Researcher: The target is a MarR family transcriptional regulator from Alphaproteobacteria.

Target sequence: MKEDSKPYKWPSRTDSLGYMVNWAARLFAREMDEALRPFGLMSGQLPVIFALADGKTRSQRELVNLAAVEQSTMAKTLSRMERDGLIERKPDPNDRRSTTISLSPLMSVRLPEVAAAVAVINARSHTHLSEEEGERLLDLLHWAIKGLAERP

Starting minibinder: PFDFADIFARYRGKFDDDESFDRFFSIIVAYLAAYKGLRSFPPGSRAMRYLRRLLRKAAKQIRKLLRDNPDLDPEDRAVFRRLLREILDILRSN

The predicted pose of the binder on its target:
Amino acid sequence: MKEDSKPYKWPSRTDSLGYMVNWAARLFAREMDEALRPFGLMSGQLPVIFALADGKTRSQRELVNLAAVEQSTMAKTLSRMERDGLIERKPDPNDRRSTTISLSPLMSVRLPEVAAAVAVINARSHTHLSEEEGERLLDLLHWAIKGLAERP
Amino acid sequence: PFDFADIFARYRGKFDDDESFDRFFSIIVAYLAAYKGLRSFPPGSRAMRYLRRLLRKAAKQIRKLLRDNPDLDPEDRAVFRRLLREILDILRSN
Repeated sequence: MKEDSKPYKWPSRTDSLGYMVNWAARLFAREMDEALRPFGLMSGQLPVIFALADGKTRSQRELVNLAAVEQSTMAKTLSRMERDGLIERKPDPNDRRSTTISLSPLMSVRLPEVAAAVAVINARSHTHLSEEEGERLLDLLHWAIKGLAERP
Repeated sequence: PFDFADIFARYRGKFDDDESFDRFFSIIVAYLAAYKGLRSFPPGSRAMRYLRRLLRKAAKQIRKLLRDNPDLDPEDRAVFRRLLREILDILRSN
């Protein structure tokens, strides 16, 4: 039975996909930051780490495209990672105005353990989801992201 | 426990395309995550079922890798067969 006959009901924040996705993102970031602390990493660095996981070197422009992170955010992230010994920079032999970036040897060795820690956090997020519900949620998020990525 | 750093380092650069590397990487990650999950989650939990699904996919991917690479030298083949065996042992444990 509907309750619509009552005075105007303001929309709940939990009725918003954007609000809920951002809340989930903050919880994931918190849990990932804790799990990654033994590696000297922060969750915000994961897009760079995974974009370099295959051992290829990439420019900052390429990383911005792969990680879907703004240029200024990427520059700050890379500067901190370089200071912390997580990445290495070299002049790009094909473009003297840019550098190529790779994971440091130490970070490369740790990479599978880092990814496994992330996967364990993902597994926790399924605590209250059936296998079908988890797969459906991921699929629906793919479609929602596609809608946002396509600029009018 | 299986030596993942050595396995990852040995094979990381041996894949010519991104899809093949992603398959290899996901296999290693699935094994490590499930191994850690056995210590973190109750048997039969939904979290553990999620990790076990990743392991079943990894086993399938190793079988495909072995089938699609008949010229893999015996040492490399033995490594992937052992990894498959380790994955199957976990799947049998619950």

Modeller: Every structure and binding outcome here is a computed prediction rather than a measurement.

Researcher: What do R46->N and A47->P do in the binder's third helix?

Modeller: Predicted affinity rises. Arginine hydrogen-bonded to the backbone of target H128, whereas the shorter asparagine bonds to the backbones of T127 and L129 in that loop. Proline keeps alanine's contact with target A123 and adds R124 and T127. Binder R56 also gains a salt bridge to target E131. The fit seems closer, though neither mutation can be credited alone. This becomes the working design.

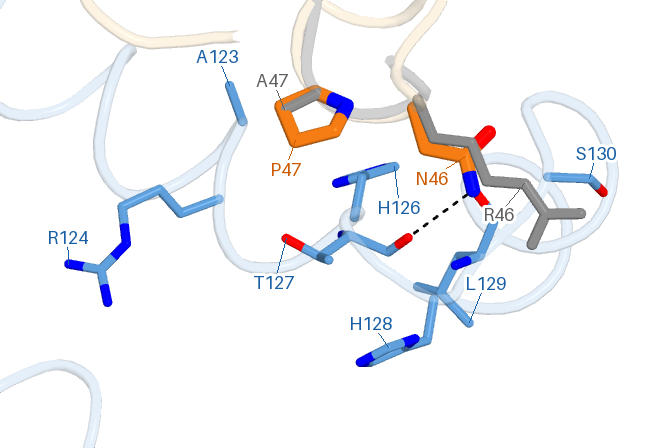
R46->N and A47->P beside target A123, R124 and T127 to L129, with old side chains gray, new ones orange and target residues blue. Each close-up shows one of several predicted models, with close polar atoms joined by dashes; some don't hold up in repeat predictions, and the text doesn't count them.

Researcher: What about A33->D, in the second helix, with N46->A?

Modeller: Predicted affinity is far lower, and no reliable bound arrangement emerges. Aspartate puts a charge where alanine met target A116, while alanine at 46 cannot make asparagine's side-chain hydrogen bonds. Either could be responsible.

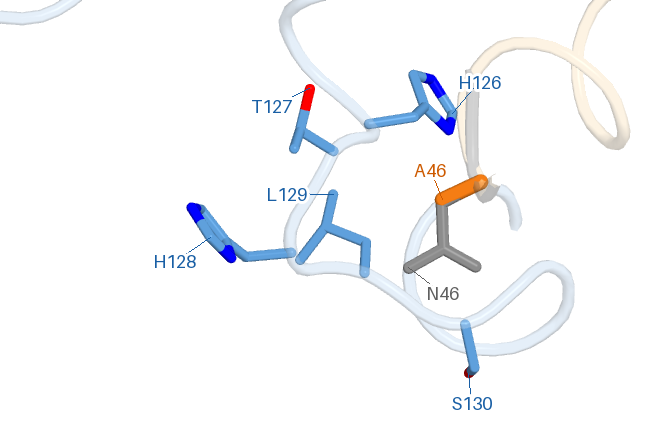
N46->A near target H126 to S130.

Researcher: And P47->K on its own?

Modeller: It is predicted to impair binding. Lysine touches the same target residues, A123, R124 and T127, so the contacts don't explain why. Proline's rigidity may suit the start of this helix, or lysine's charge may sit poorly near R124.

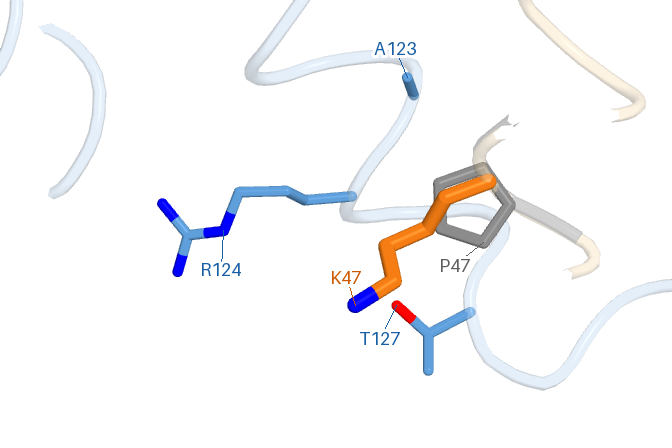
P47->K beside target A123, R124 and T127.

Researcher: How does A33->M fare?

Modeller: It is expected to reduce affinity sharply. Methionine meets target A119 instead of A116, while binder K36 loses target V120 and binder P47 loses target R124. I infer that the helices lie too close here for a longer side chain.

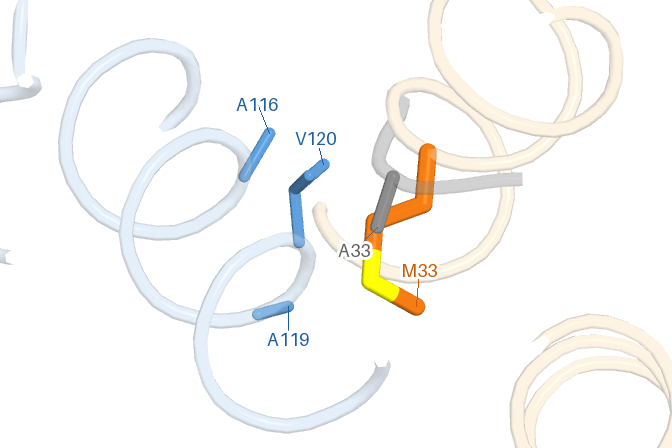
A33->M among target A116, A119 and V120.

Researcher: Suppose the second helix takes F25->Y and A33->L.

Modeller: Predicted affinity falls steeply. Phenylalanine nestled against target F50, L111 and A115, but tyrosine retains only A115. Leucine shifts to A119 as methionine did, with the same losses at binder K36 and P47, and binder R12 loses its hydrogen bond to target L52. Crowding at 33 could suffice, leaving tyrosine's share uncertain.

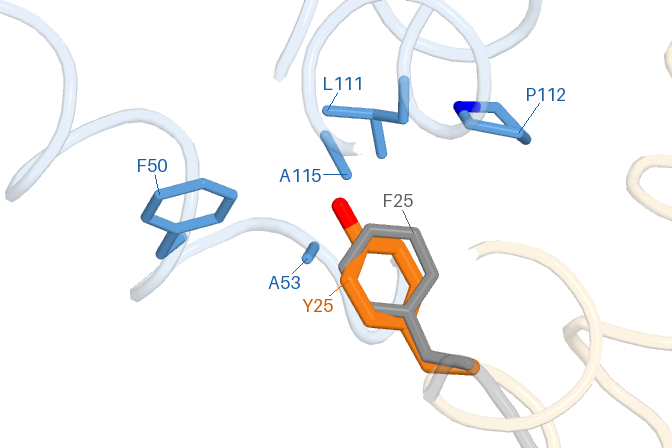
F25->Y with target F50, L111 and A115.

Researcher: What happens with L84->R in the fourth helix?

Modeller: It is predicted to be helpful, and joins the working design. Neither side chain touches the target consistently, so the contacts offer no explanation. Any benefit may come through the binder's own fold or charge.

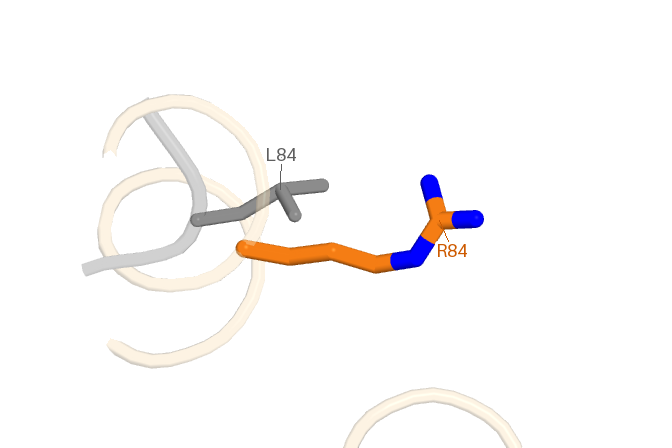
L84->R, with no target residue close enough to draw.

Researcher: And F25->L, back in the second helix?

Modeller: Predicted affinity is lower. Leucine gives up target F50, L111 and A115 and only grazes A53. It is still hydrophobic, but apparently lacks the reach and broad face that let phenylalanine cover this patch.

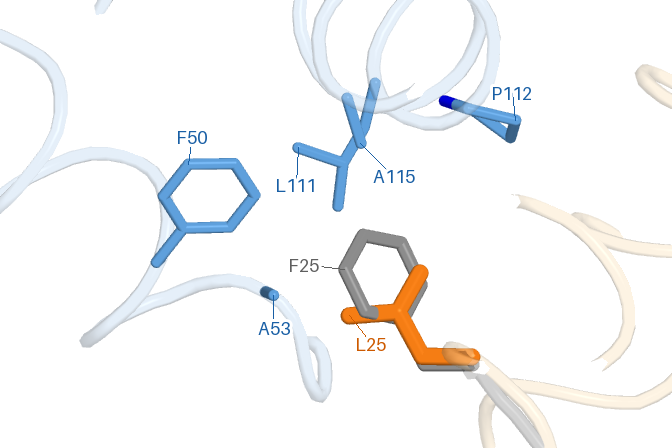
F25->L near target F50, A53, L111 and A115.

Researcher: How about D22->F in that helix, with N69->F in a loop?

Modeller: The pair is expected to enhance affinity, and both are carried forward. Neither position has lasting target contact, before or after. Elsewhere, binder K36 gains a salt bridge to target E113, while binder D18 loses one to target K56. The effect looks indirect, and I can't assign it to either mutation.

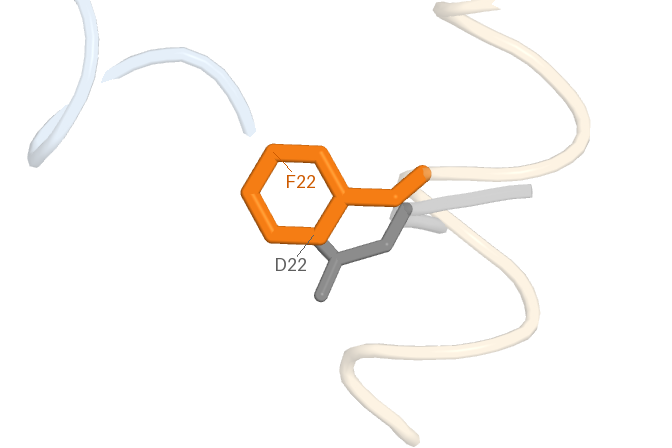
D22->F, with no target residue near enough to show.

Researcher: What does F21->W do in the second helix?

Modeller: It is predicted to be harmful. Tryptophan rests on target A53 and D54 just as phenylalanine did, and binder D18 regains its salt bridge, but binder F25 loses target F50. The larger ring may nudge its neighbour out of place.

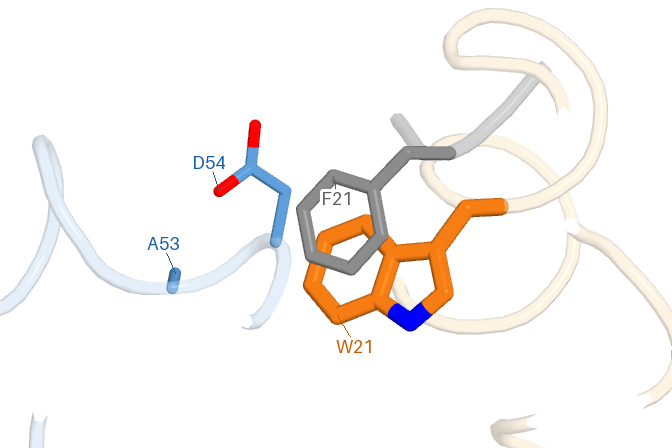
F21->W against target A53 and D54.

Researcher: What if A33->D is paired with N46->T?

Modeller: Predicted affinity falls a long way. Aspartate still touches target A116, a nonpolar partner for its charge. Threonine touches T127 but makes neither of asparagine's hydrogen bonds. Binder K36, P47 and R56 lose target V120, R124 and E131 respectively, and a new backbone hydrogen bond between binder D16 and target K56 apparently cannot compensate.

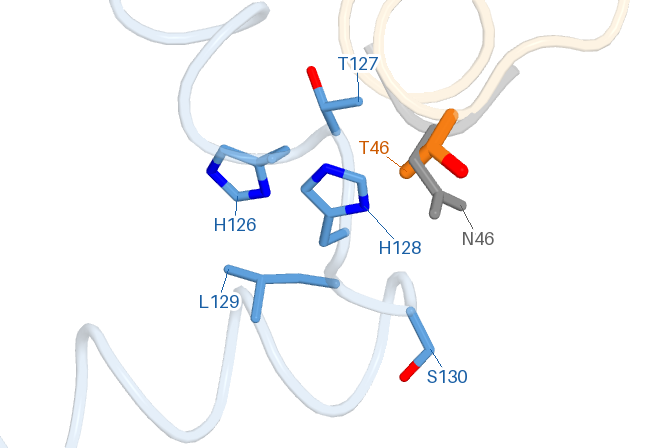
N46->T alongside target H126 to S130.

Researcher: Consider R12->L in the first helix and R53->I in the third.

Modeller: Together they are predicted to impair binding. R12 hydrogen-bonded to the backbones of target L52 and A53, whereas leucine merely touches D54. R53 formed salt bridges with target E131 and E135, whereas isoleucine just leans on E131. Those polar losses probably outweigh the contacts gained by binder F8, D18 and F25.

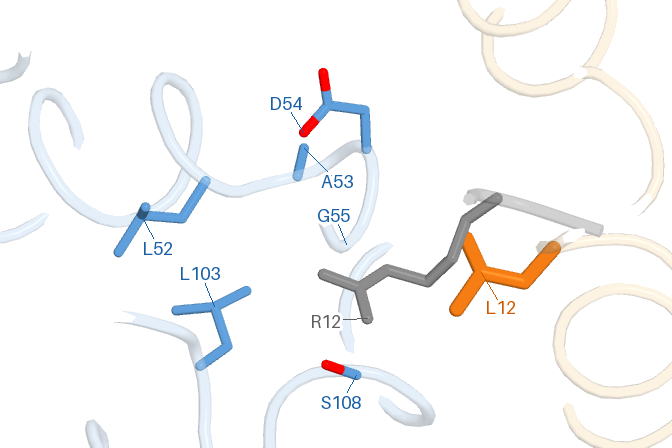
R12->L near target L52 to G55 and S108.

Researcher: And F15->L, in the loop after the first helix?

Modeller: Predicted affinity is much lower. Phenylalanine only brushed target K56, leucine makes no regular contact, and binder K36 loses its bridge to target E113. That hardly explains so large a drop. The ring may support the binder's own structure.

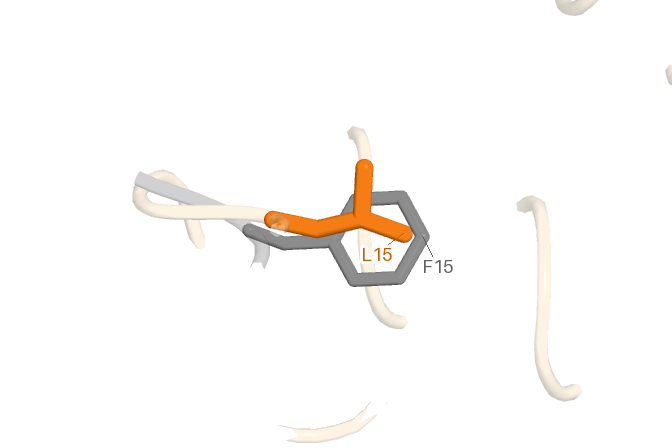
F15->L, with no target residue within drawing range.

Researcher: What comes of Y50->D and L51->R in the third helix?

Modeller: They are predicted to be very harmful, and the binder has no dependable placement on the target. Tyrosine lay against target N122, A123 and H126, and leucine against A123. Replacing both with charges probably destroys the close packing around that alanine.

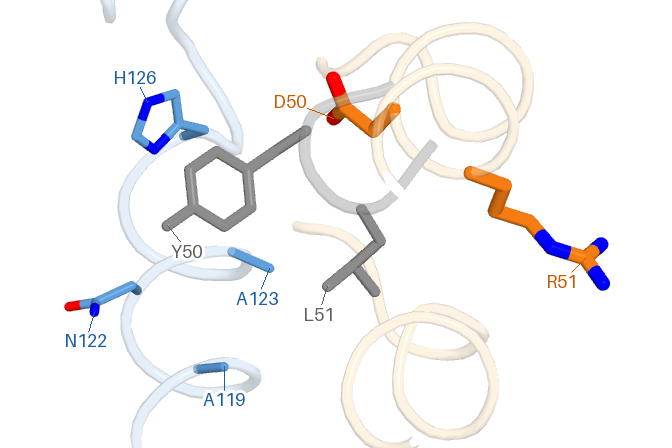
Y50->D and L51->R, laid onto the earlier design's pose, near target N122, A123 and H126.

Researcher: How does L32->I compare, in the second helix?

Modeller: Predicted affinity falls. Isoleucine keeps target P112 and adds A116, but binder R12 loses its hydrogen bond to target L52 and its contact with G55. Branching nearer the backbone may alter how the binder sits.

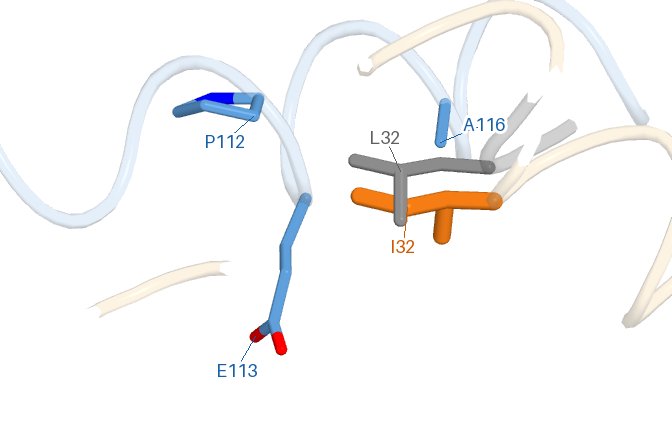
L32->I beside target P112 and A116.

Researcher: And L32->Q with P47->A?

Modeller: That candidate is expected to reduce affinity. Glutamine still meets target P112, though a polar amide is probably a poorer match for that ring. Alanine keeps target A123 but loses R124 and T127, and binder K36 loses target E113 and V120. Either mutation could contribute.

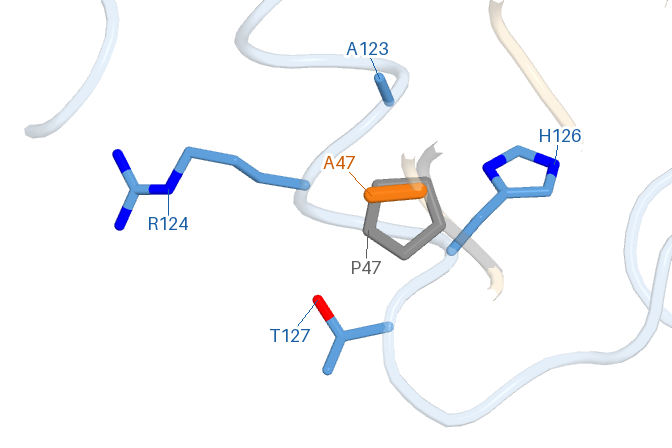
P47->A near target A123, R124 and T127.

Researcher: What about R12->L alongside A33->K?

Modeller: Predicted affinity is far lower. Leucine touches only target G55, forfeiting arginine's hydrogen bonds. Lysine stays against target A116, but binder K36 and P47 again lose target V120 and R124. That recurring pattern suggests crowding at 33, although both mutations may matter.

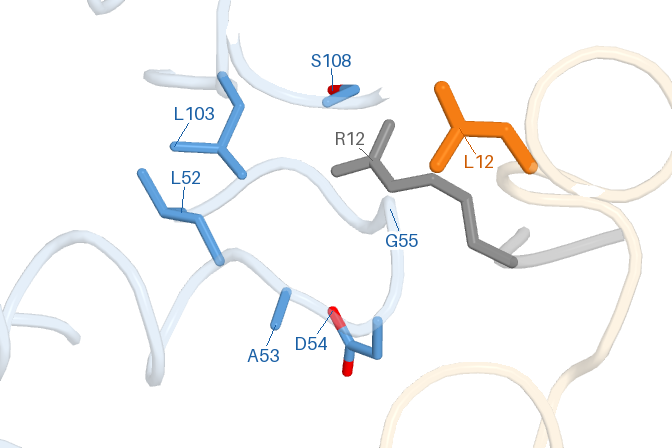
R12->L with target L52, A53, G55 and S108.

Researcher: How does F25->Y do with L32->M?

Modeller: The combination is predicted to impair binding severely. Tyrosine holds target L111 and A115 but loses F50, perhaps because its hydroxyl suits that nonpolar patch poorly. Methionine keeps target P112 and reaches E113, which loses its bridge to binder K36. Binder R12 also loses target L52 and G55. The two mutations' effects can't be separated.

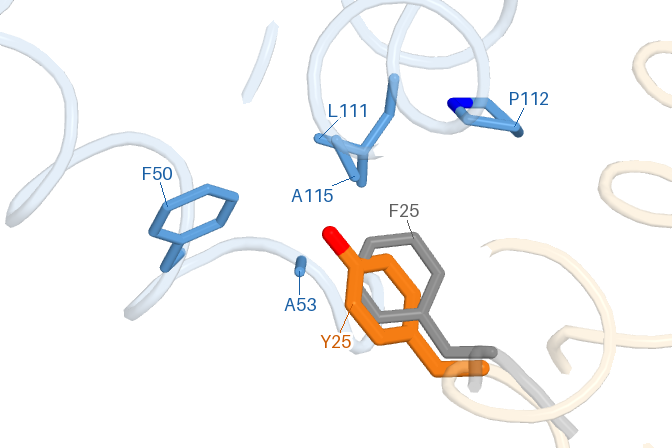
F25->Y among target F50, L111 and A115.

Researcher: And A33->F with L51->W?

Modeller: Predicted affinity falls sharply. Phenylalanine trades target A116 for A119, V120 and A123, while tryptophan loses leucine's hold on A123. Binder K36 loses target V120, and binder R12 loses target L52 and G55. The added bulk seems to displace existing packing.

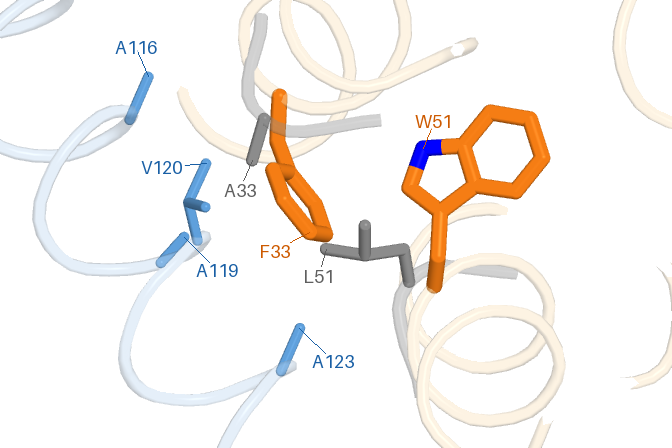
A33->F and L51->W near target A116, A119, V120 and A123.

Researcher: Which design comes out best overall?

Modeller: The one carrying D22->F, R46->N, A47->P, N69->F and L84->R. Its predicted affinity is far higher than the starting design's, and its interface is modelled with confidence.

Final sequence: PFDFADIFARYRGKFDDDESFFRFFSIIVAYLAAYKGLRSFPPGSNPMRYLRRLLRKAAKQIRKLLRDFPDLDPEDRAVFRRLRREILDILRSN

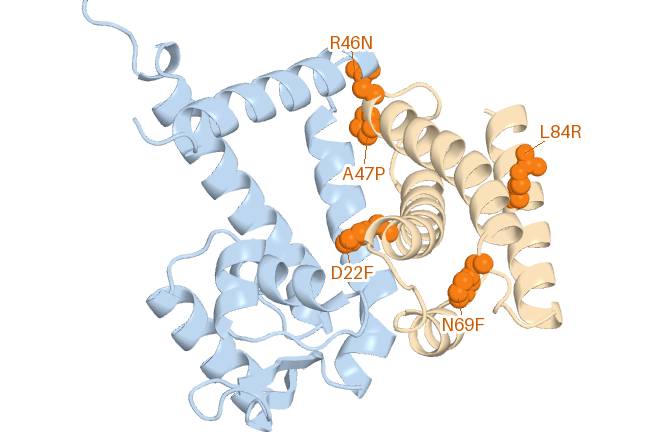
The whole final complex, with the target pale blue, the binder pale orange and side chains that differ from the start as orange spheres.

Researcher: So what does this target want from a binder?

Modeller: The predictions favor closely fitted nonpolar side chains along the target helix running from L111 to H126. On the binder, that means phenylalanine at 25 against target F50, L111 and A115, leucine at 32 against P112, and tiny alanine at 33 against A116. Binder P47, Y50 and L51 gather around target A123, while phenylalanine at 21 covers target A53 and D54.

Around that packing, they favor polar partners: binder R12 and N46 for target backbone, K36 for target E113, and R53 and R56 for target E131 and E135. Support for R12, N46, Y50, L51 and R53 comes from paired mutations, and K36 and R56 are inferred from contacts alone. With little or no target contact, binder F15, R84 and the F22 and F69 pair are also favored.

The predictions argue against bulk or charge at 33, charges at 50 and 51 together, and stripping out the polar anchors. Even conservative swaps at 15, 21, 25 and 32 lower predicted affinity, so hydrophobicity alone is not enough and shape appears to matter too.